Recognition of a Pseudomonas DUF7673 domain by a helical minibinder

A phenylalanine in a loop of this DUF7673 domain-containing protein from Pseudomonas offers a partner both its aromatic ring and its backbone. Here that partner is a three-helix minibinder of 67 residues. All structures and binding effects below are model predictions, not experimental findings.

Target: MDMATRSALEHLLALAERDTTQSSKVANFLLAWWNAPENGGFDFADLYGLNQQTASCCGVVFSWIAQNGATPEAIGYAPRFRALALKWHGIK

Starting binder: MMTPVEKIISLFNELIEVVLEIKENGDESLYDKLDKIRADIKAVLEESGDEREYELFKRFFSKALKR

Computed backbone of the complex, before any changes:
């Protein structure tokens, strides 16, 4: 994973790990990549609450995922994504 | 000329641009663009067949492309 994509992913993860107005929407974008059961997928409405910088980061990460077909586990992010799922879905 | 993957990337980036523009001015014609993007993504995924590389996109977009 190139430096620009990693920077974009880290930006998204940092936001998703907080409780700002963007955090839940960023988390949904990331979790749709990691594990998107029928009810937990990405929705266009998730982008409406994002500022331009954050939406641009989603575009960078999505483009990389599409070209590589990789999972968060494959690039060493499984623990952080698992924590996001616990935070936002309440899977204790 | 464009592969299905390249089409999906292009459509996602166009989606971001349209959403940001809707936030800026709220033109009703922009919602028609969103509907077209949704239909185009659906068409690409239905045309792509059974390859595992498209399974990720089908799952990712499953909510956005509800039947």
């Amino acid at each position: 994973m190139d430096m620009a994509t990693r920077s974009a992913l880290e930006h998204l993860l940092a936001l998703a790990e907080r409780d700002t107005t963007q955090s839940s929407k960023v988390a949904n974008f990331l979790l749709a990549w990691w594990n998107a059961p029928e009810n937990g997928g990405f929705d266009f409405a998730d982008l409406y609450g994002l500022n331009q910088q954050t939406a641009s980061c989603c575009g960078v990460v999505f483009s990389w995922i599409a070209q590589n077909g990789a999972t968060p586990e494959a690039i060493g992010y499984a623990p952080r994504f698992r924590a996001l799922a616990l935070k936002w879905h309440g899977i204790k | 000329m464009m592969t299905p993957v390249e089409k999906i990337i292009s459509l996602f980036n166009e989606l971001i641009e349209v959403v940001l523009e809707i936030k800026e001015n709220g033109d009703e014609s922009l919602y028609d663009k969103l509907d077209k993007i949704r239909a185009d993504i659906k068409a690409v995924l239905e045309e792509s067949g059974d390859e595992r590389e498209y399974e990720l996109f089908k799952r990712f977009f499953s909510k956005a492309l509800k039947r």

The phenylalanine is target F42, which lies in a largely hydrophobic surface with target F44, L47, Y48 and F62. Helices 1 and 3 of the binder cover most of this surface, and helix 2 reaches target F44 and Y48. Each mutant is made from, and compared with, the current lead, initially the starting binder. Residues belong to the binder unless marked as the target's.

(1) With N13E and L34N in place, the binder is predicted to bind far worse. In helix 1, N13 grazes target G59 and S63, whereas the glutamate finds no steady partner. In helix 2, position 34 trades packing on target Y48 for a hydrogen bond to it. That bond apparently cannot offset the losses, which include the backbone hydrogen bond from A64 to target F42.

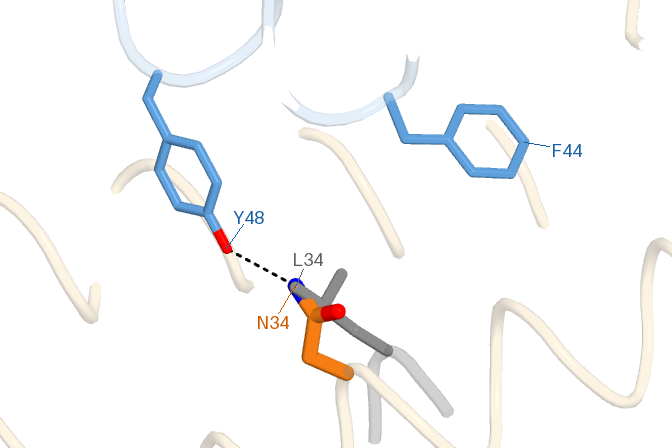
L34N near target F44 and Y48, with the old side chain gray, the new one orange and target residues blue. The close-ups each come from a single predicted structure, whose polar contacts are dashed; a bond that most other predictions lack is treated as absent in the text.

(2) R59F: essentially no change in predicted binding. In helix 3, the arginine only brushes target A36, while the phenylalanine rests on target P37. Elsewhere, L34 loses touch with target Y48. An aromatic ring can stack well on proline, but this peripheral contact seems to bring no net benefit, and R59 stays.

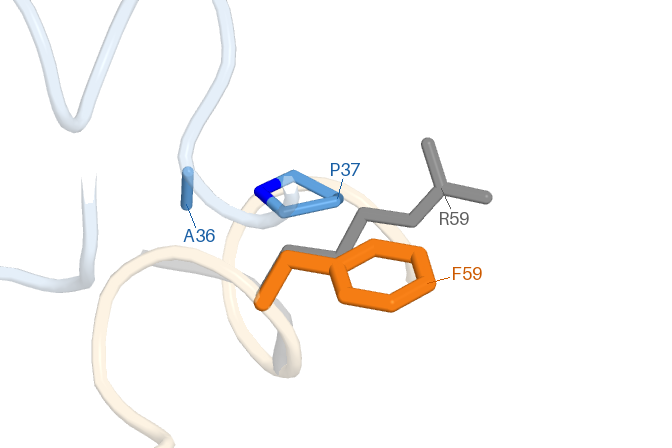
R59F beside target A36 and P37.

(3) The mutant carrying I8M, I16W and R59V is expected to bind much less strongly than the current lead. In the lead, the helix 1 isoleucines I8 and I16 sit on target F62 and A55, respectively, and R59 is marginal. The mutant has no reliable bound arrangement to inspect. Tryptophan may be too bulky for position 16, but its effect is not isolated.

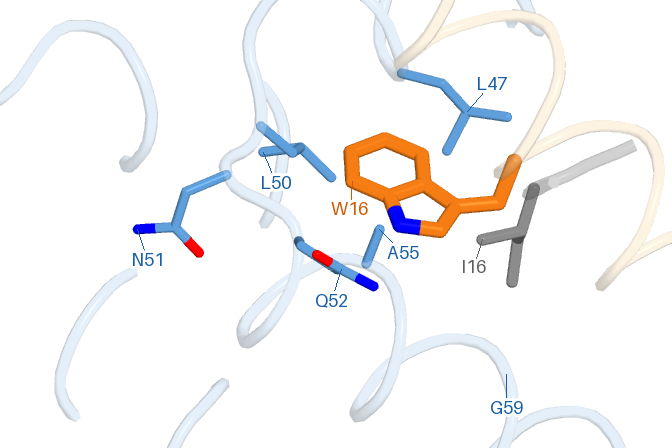
I16W among target L47, Q52, A55 and G59.

(4) The computed effect of F12E, L56V and A64G is a large reduction in binding. In the lead, F12 lies against target F29, F42, G59 and F62, L56 skims the edge of the site, and A64 packs on target F44. The mutant cannot be placed with confidence. Burying a carboxylate among aromatic rings is probably costly, and glycine may also loosen helix 3.

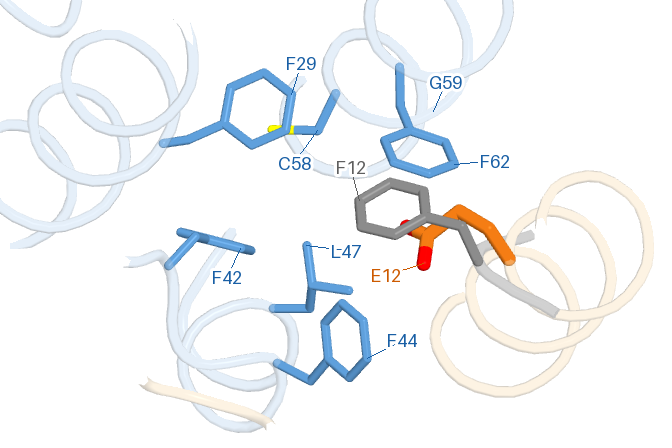
F12E facing target F29, F42, G59 and F62.

(5) The F57L mutant is predicted to be a better binder, and it becomes the current lead. Leucine keeps this helix 3 position in contact with target F62 and A66, and V5 now also reaches target Q67. Since the substitution is made alone, the gain belongs to it. A smaller aliphatic group may let the helices settle more comfortably on the target.

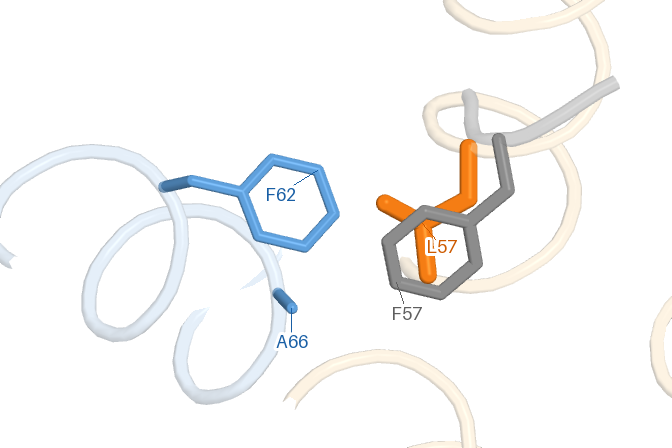
F57L against target F62 and A66.

(6) With L20M, Y31F and E53L, the binder is expected to bind worse. M20, in helix 1, adds target A55 to the leucine's contact with target Q52. F31 in helix 2 and L53 in helix 3 turn glancing contacts into packing on target Y48 and A66, respectively. However, L15 and F61 leave target F42, and L57 leaves target A66. New hydrophobic contacts at the rim may come at the expense of more central ones.

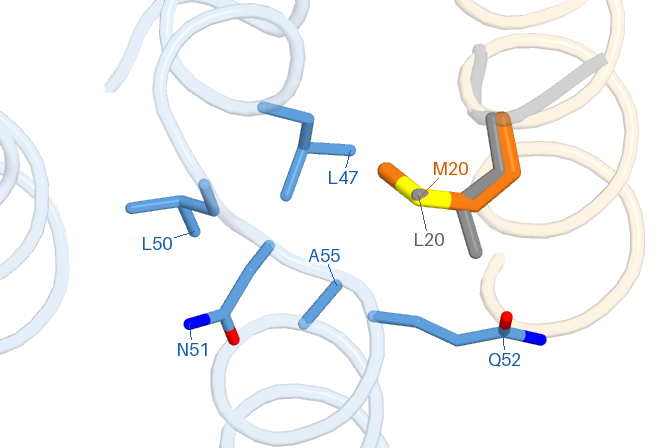
L20M near target L47, Q52 and A55.

(7) V5Y with F12V: a far worse binder, by prediction. Near the start of helix 1, Y5 keeps the valine's contact with target A66 but not with target Q67. V12 touches only target F62, giving up target F29, F42 and G59. Valine preserves hydrophobicity but probably lacks the reach to fill this space, although the tyrosine may share the blame.

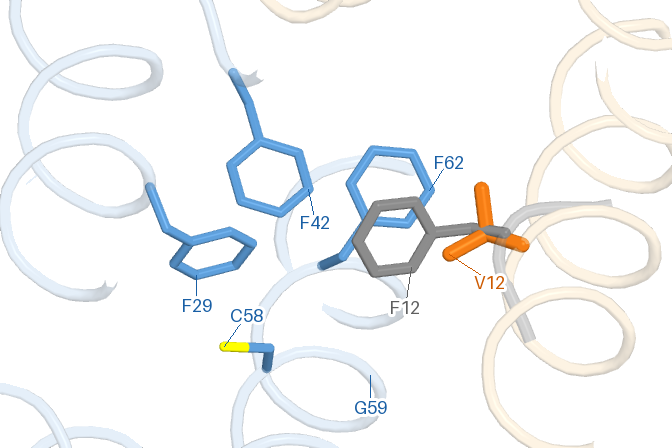
F12V opposite target F29, F42, G59 and F62.

(8) The V19I and F61L mutant seems, in the model, to bind more strongly, and it takes over as the current lead. Both positions keep their partners: target L47 and Y48 for I19 in helix 1, and target F42 and F62 for L61 in helix 3. Nearby, N13 gains a hydrogen bond to target S63, F12 exchanges target F29 for target F44, and L15 loses some packing. These conservative substitutions may refine the fit, though neither can be credited alone.

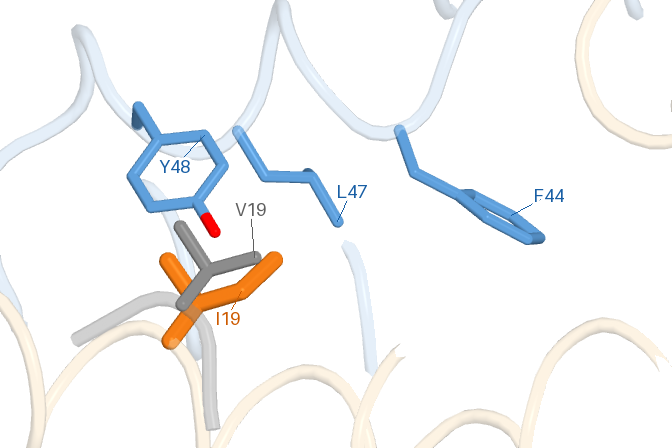
V19I beside target F44, L47 and Y48.

(9) The predicted effect of K23W, Y31M and L56D is a reduction in binding. K23, late in helix 1, hydrogen-bonds to the backbone of target Y48 and L50, whereas tryptophan only packs on target Y48 and G49. M31 has less contact with target Y48 than the tyrosine. D56 merely grazes target G69, where leucine covers target I65, G69 and A70. Both a polar anchor and a hydrophobic patch are lost, and either could explain the result.

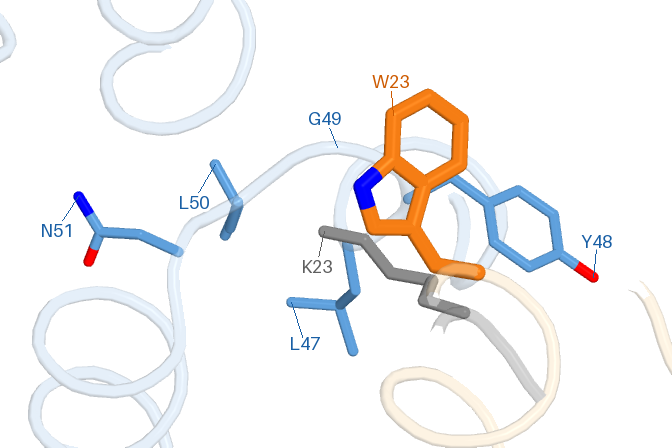
K23W near target Y48, G49 and L50.

(10) The mutant with V5L, I16F and K63L is computed to be a far worse binder than the current lead. L63, in helix 3, meets target G41, F42 and D43 just as lysine does, while L5 nearly loses target A66. F16 spreads beyond target A55 to target L47, C58 and G59, but F12 leaves target G59 and N13 loses its hydrogen bond. The larger ring may be pushing its helix 1 neighbors out of position.

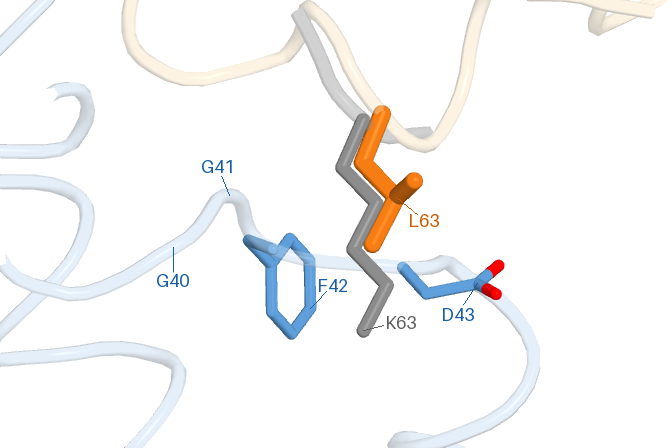
K63L alongside target G41, F42 and D43.

(11) With R38E, R59P and L65A in place, predicted binding falls sharply. E38 in helix 2 still packs on target F44, but A65 at the end of helix 3 loses the leucine's contact with that ring. P59 lies closer on target A36 than arginine and reaches target A32. It also makes a backbone hydrogen bond with target F42, while A64 loses its own. Proline may distort helix 3 here, and the charge reversal may also contribute.

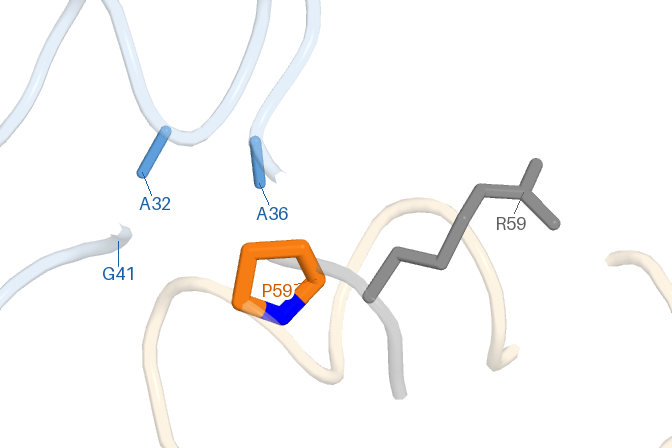
R59P near target A32, A36 and G41.

(12) F12Q, L15E and L65V: a large loss of predicted binding. In the lead, all three positions pack on target F44, and F12 also meets target F42, G59 and F62. No dependable complex emerges for the mutant. The likeliest explanation is that an amide and a carboxylate on helix 1 must shed water to enter a surface that offers little polar compensation.

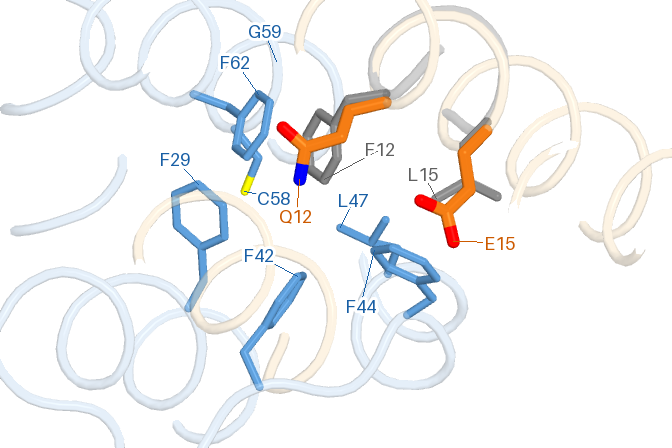
F12Q and L15E laid onto the current lead's pose, facing target F42, F44, L47 and F62.

(13) The I8R and N13D mutant is expected to bind far less strongly, and its position on the target is uncertain. Arginine puts a charge where I8 packs on target F62. Aspartate resembles N13 in shape, but its side chain can only accept hydrogen bonds, which may disturb the pairing with target S63. The two effects cannot be separated.

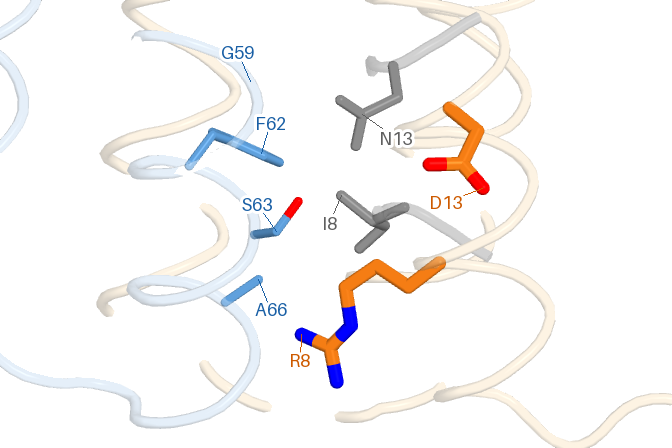
N13D and I8R laid onto the current lead's pose, near target G59, F62, S63 and A66.

(14) The modelled effect of D35K, E53Q and K63P is an improvement in binding, and this mutant becomes the current lead. Position 35 in helix 2 has no steady contact before or after, and position 53 still only skirts target A66 and G69. P63 keeps the lysine's contacts with target G41, F42 and D43. The backbone hydrogen bond to target F42 passes from A64 to F60, L15 and I16 gain target L47, and L65 leaves target F44. Proline may reshape the end of helix 3 to suit the loop, but the removal of two acidic groups could matter too.

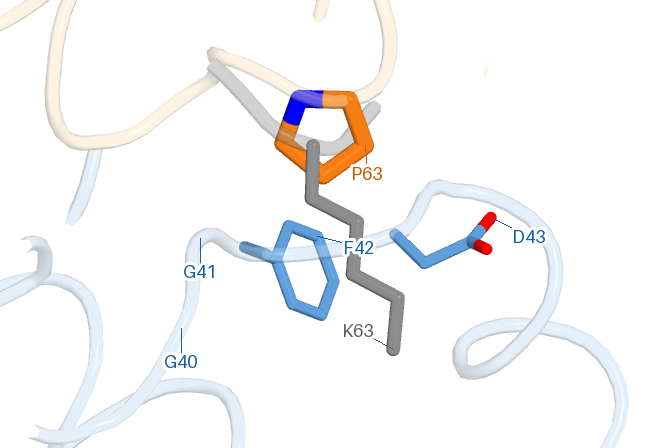
K63P against target G41, F42 and D43.

(15) The L20M mutant is predicted to be about as good a binder as the current lead, which keeps L20. Methionine and leucine both pack on target Q52 and A55, so similar hydrophobic chains seem interchangeable here. This suggests that the loss in mutant 6 owes more to Y31F or E53L, although the background differs.

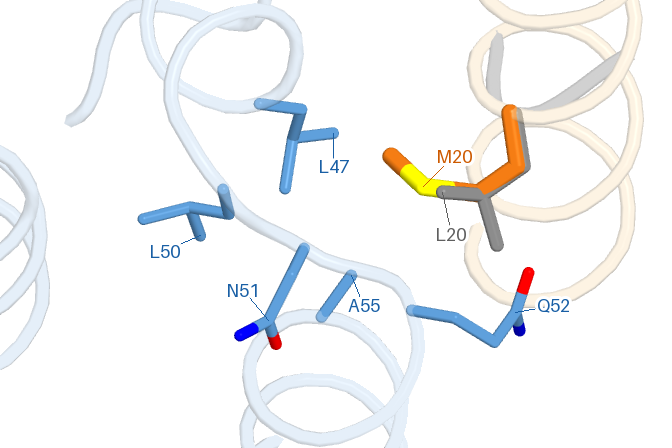
L20M beside target Q52 and A55.

(16) With L20M and S29E, the binder plausibly binds about the same, according to the model. M20 again matches the leucine's contacts, and neither serine nor glutamate at position 29 in helix 2 steadily touches the target. A charge away from the interface appears to be tolerated, but neither substitution is carried forward.

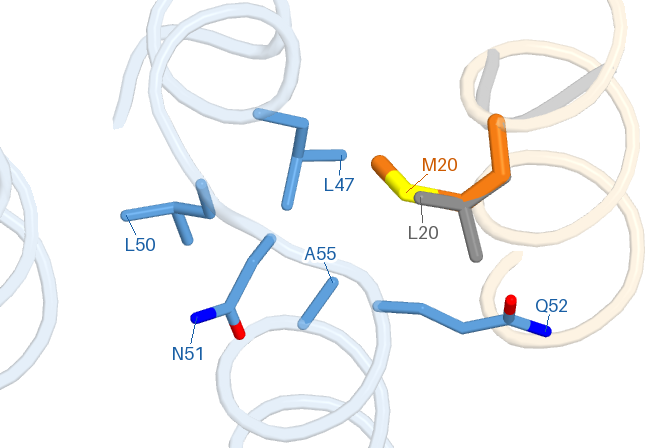
L20M with target L47, Q52 and A55.

(17) L20E with L56N: a much worse binder, as computed. E20 retains target Q52 but loses target A55, and N56 gives up target I65 and A70 while scarcely meeting target G69. L61 also leaves target F42. Q53 gains a hydrogen bond to the backbone of target A66, which apparently does not repay the lost hydrophobic packing.

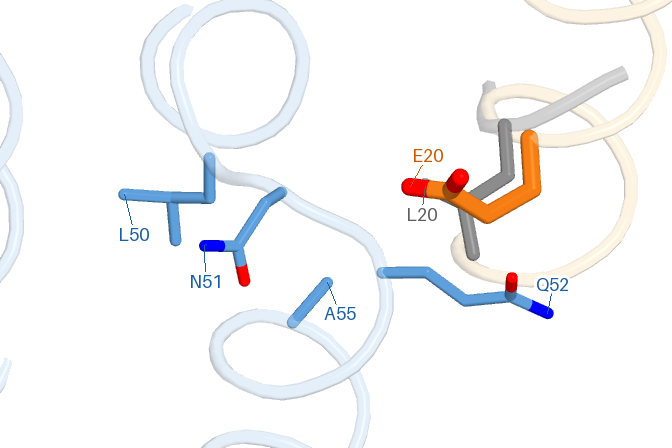
L20E near target L50, Q52 and A55.

The best design overall is mutant 14, which carries V19I, D35K, E53Q, F57L, F61L and K63P. It has a confidently modelled interface and is predicted to bind far better than the starting binder.

Final binder: MMTPVEKIISLFNELIEVILEIKENGDESLYDKLKKIRADIKAVLEESGDERQYELLKRFLSPALKR

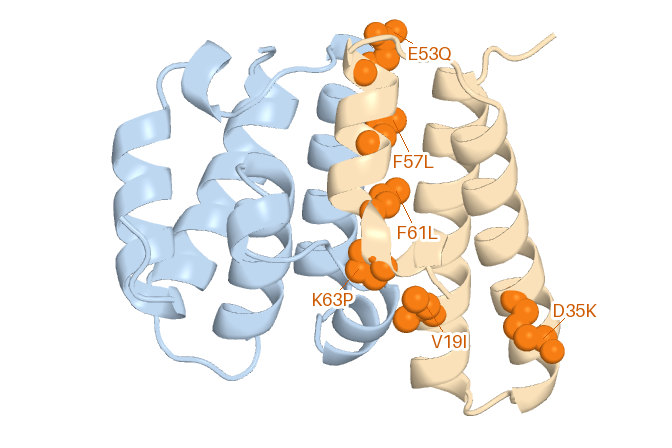
The final complex, with the target pale blue, the binder pale orange and side chains that differ from the start as orange spheres.

For this target, the predictions favor a hydrophobic center built on F12 and F60, which both pack on target F42 and F62. Around them belong moderately sized aliphatic side chains: I8, L57 and L61 on target F62, L15, I16 and I19 on target L47, and L56 on target I65. Leucine is preferred to phenylalanine at position 57, and leucine or methionine serves at position 20. The favored design also has hydrogen bonds from N13 to target S63, from K23 to the backbone of target Y48 and L50, and from R52 to the backbone of target G69. The backbone of F60 pairs with target F42, and P63 rests on the same loop.

The predictions disfavor polar or small residues at position 12, charges at 8 and 15, acids at 13 and 20, aromatic bulk at 16 and polar residues at 56. Each of these cautions rests on combined substitutions and is therefore an inference. Extra contact at the rim brings no predicted gain in itself, and preserving the fit over target F42, F44 and F62 appears to matter more.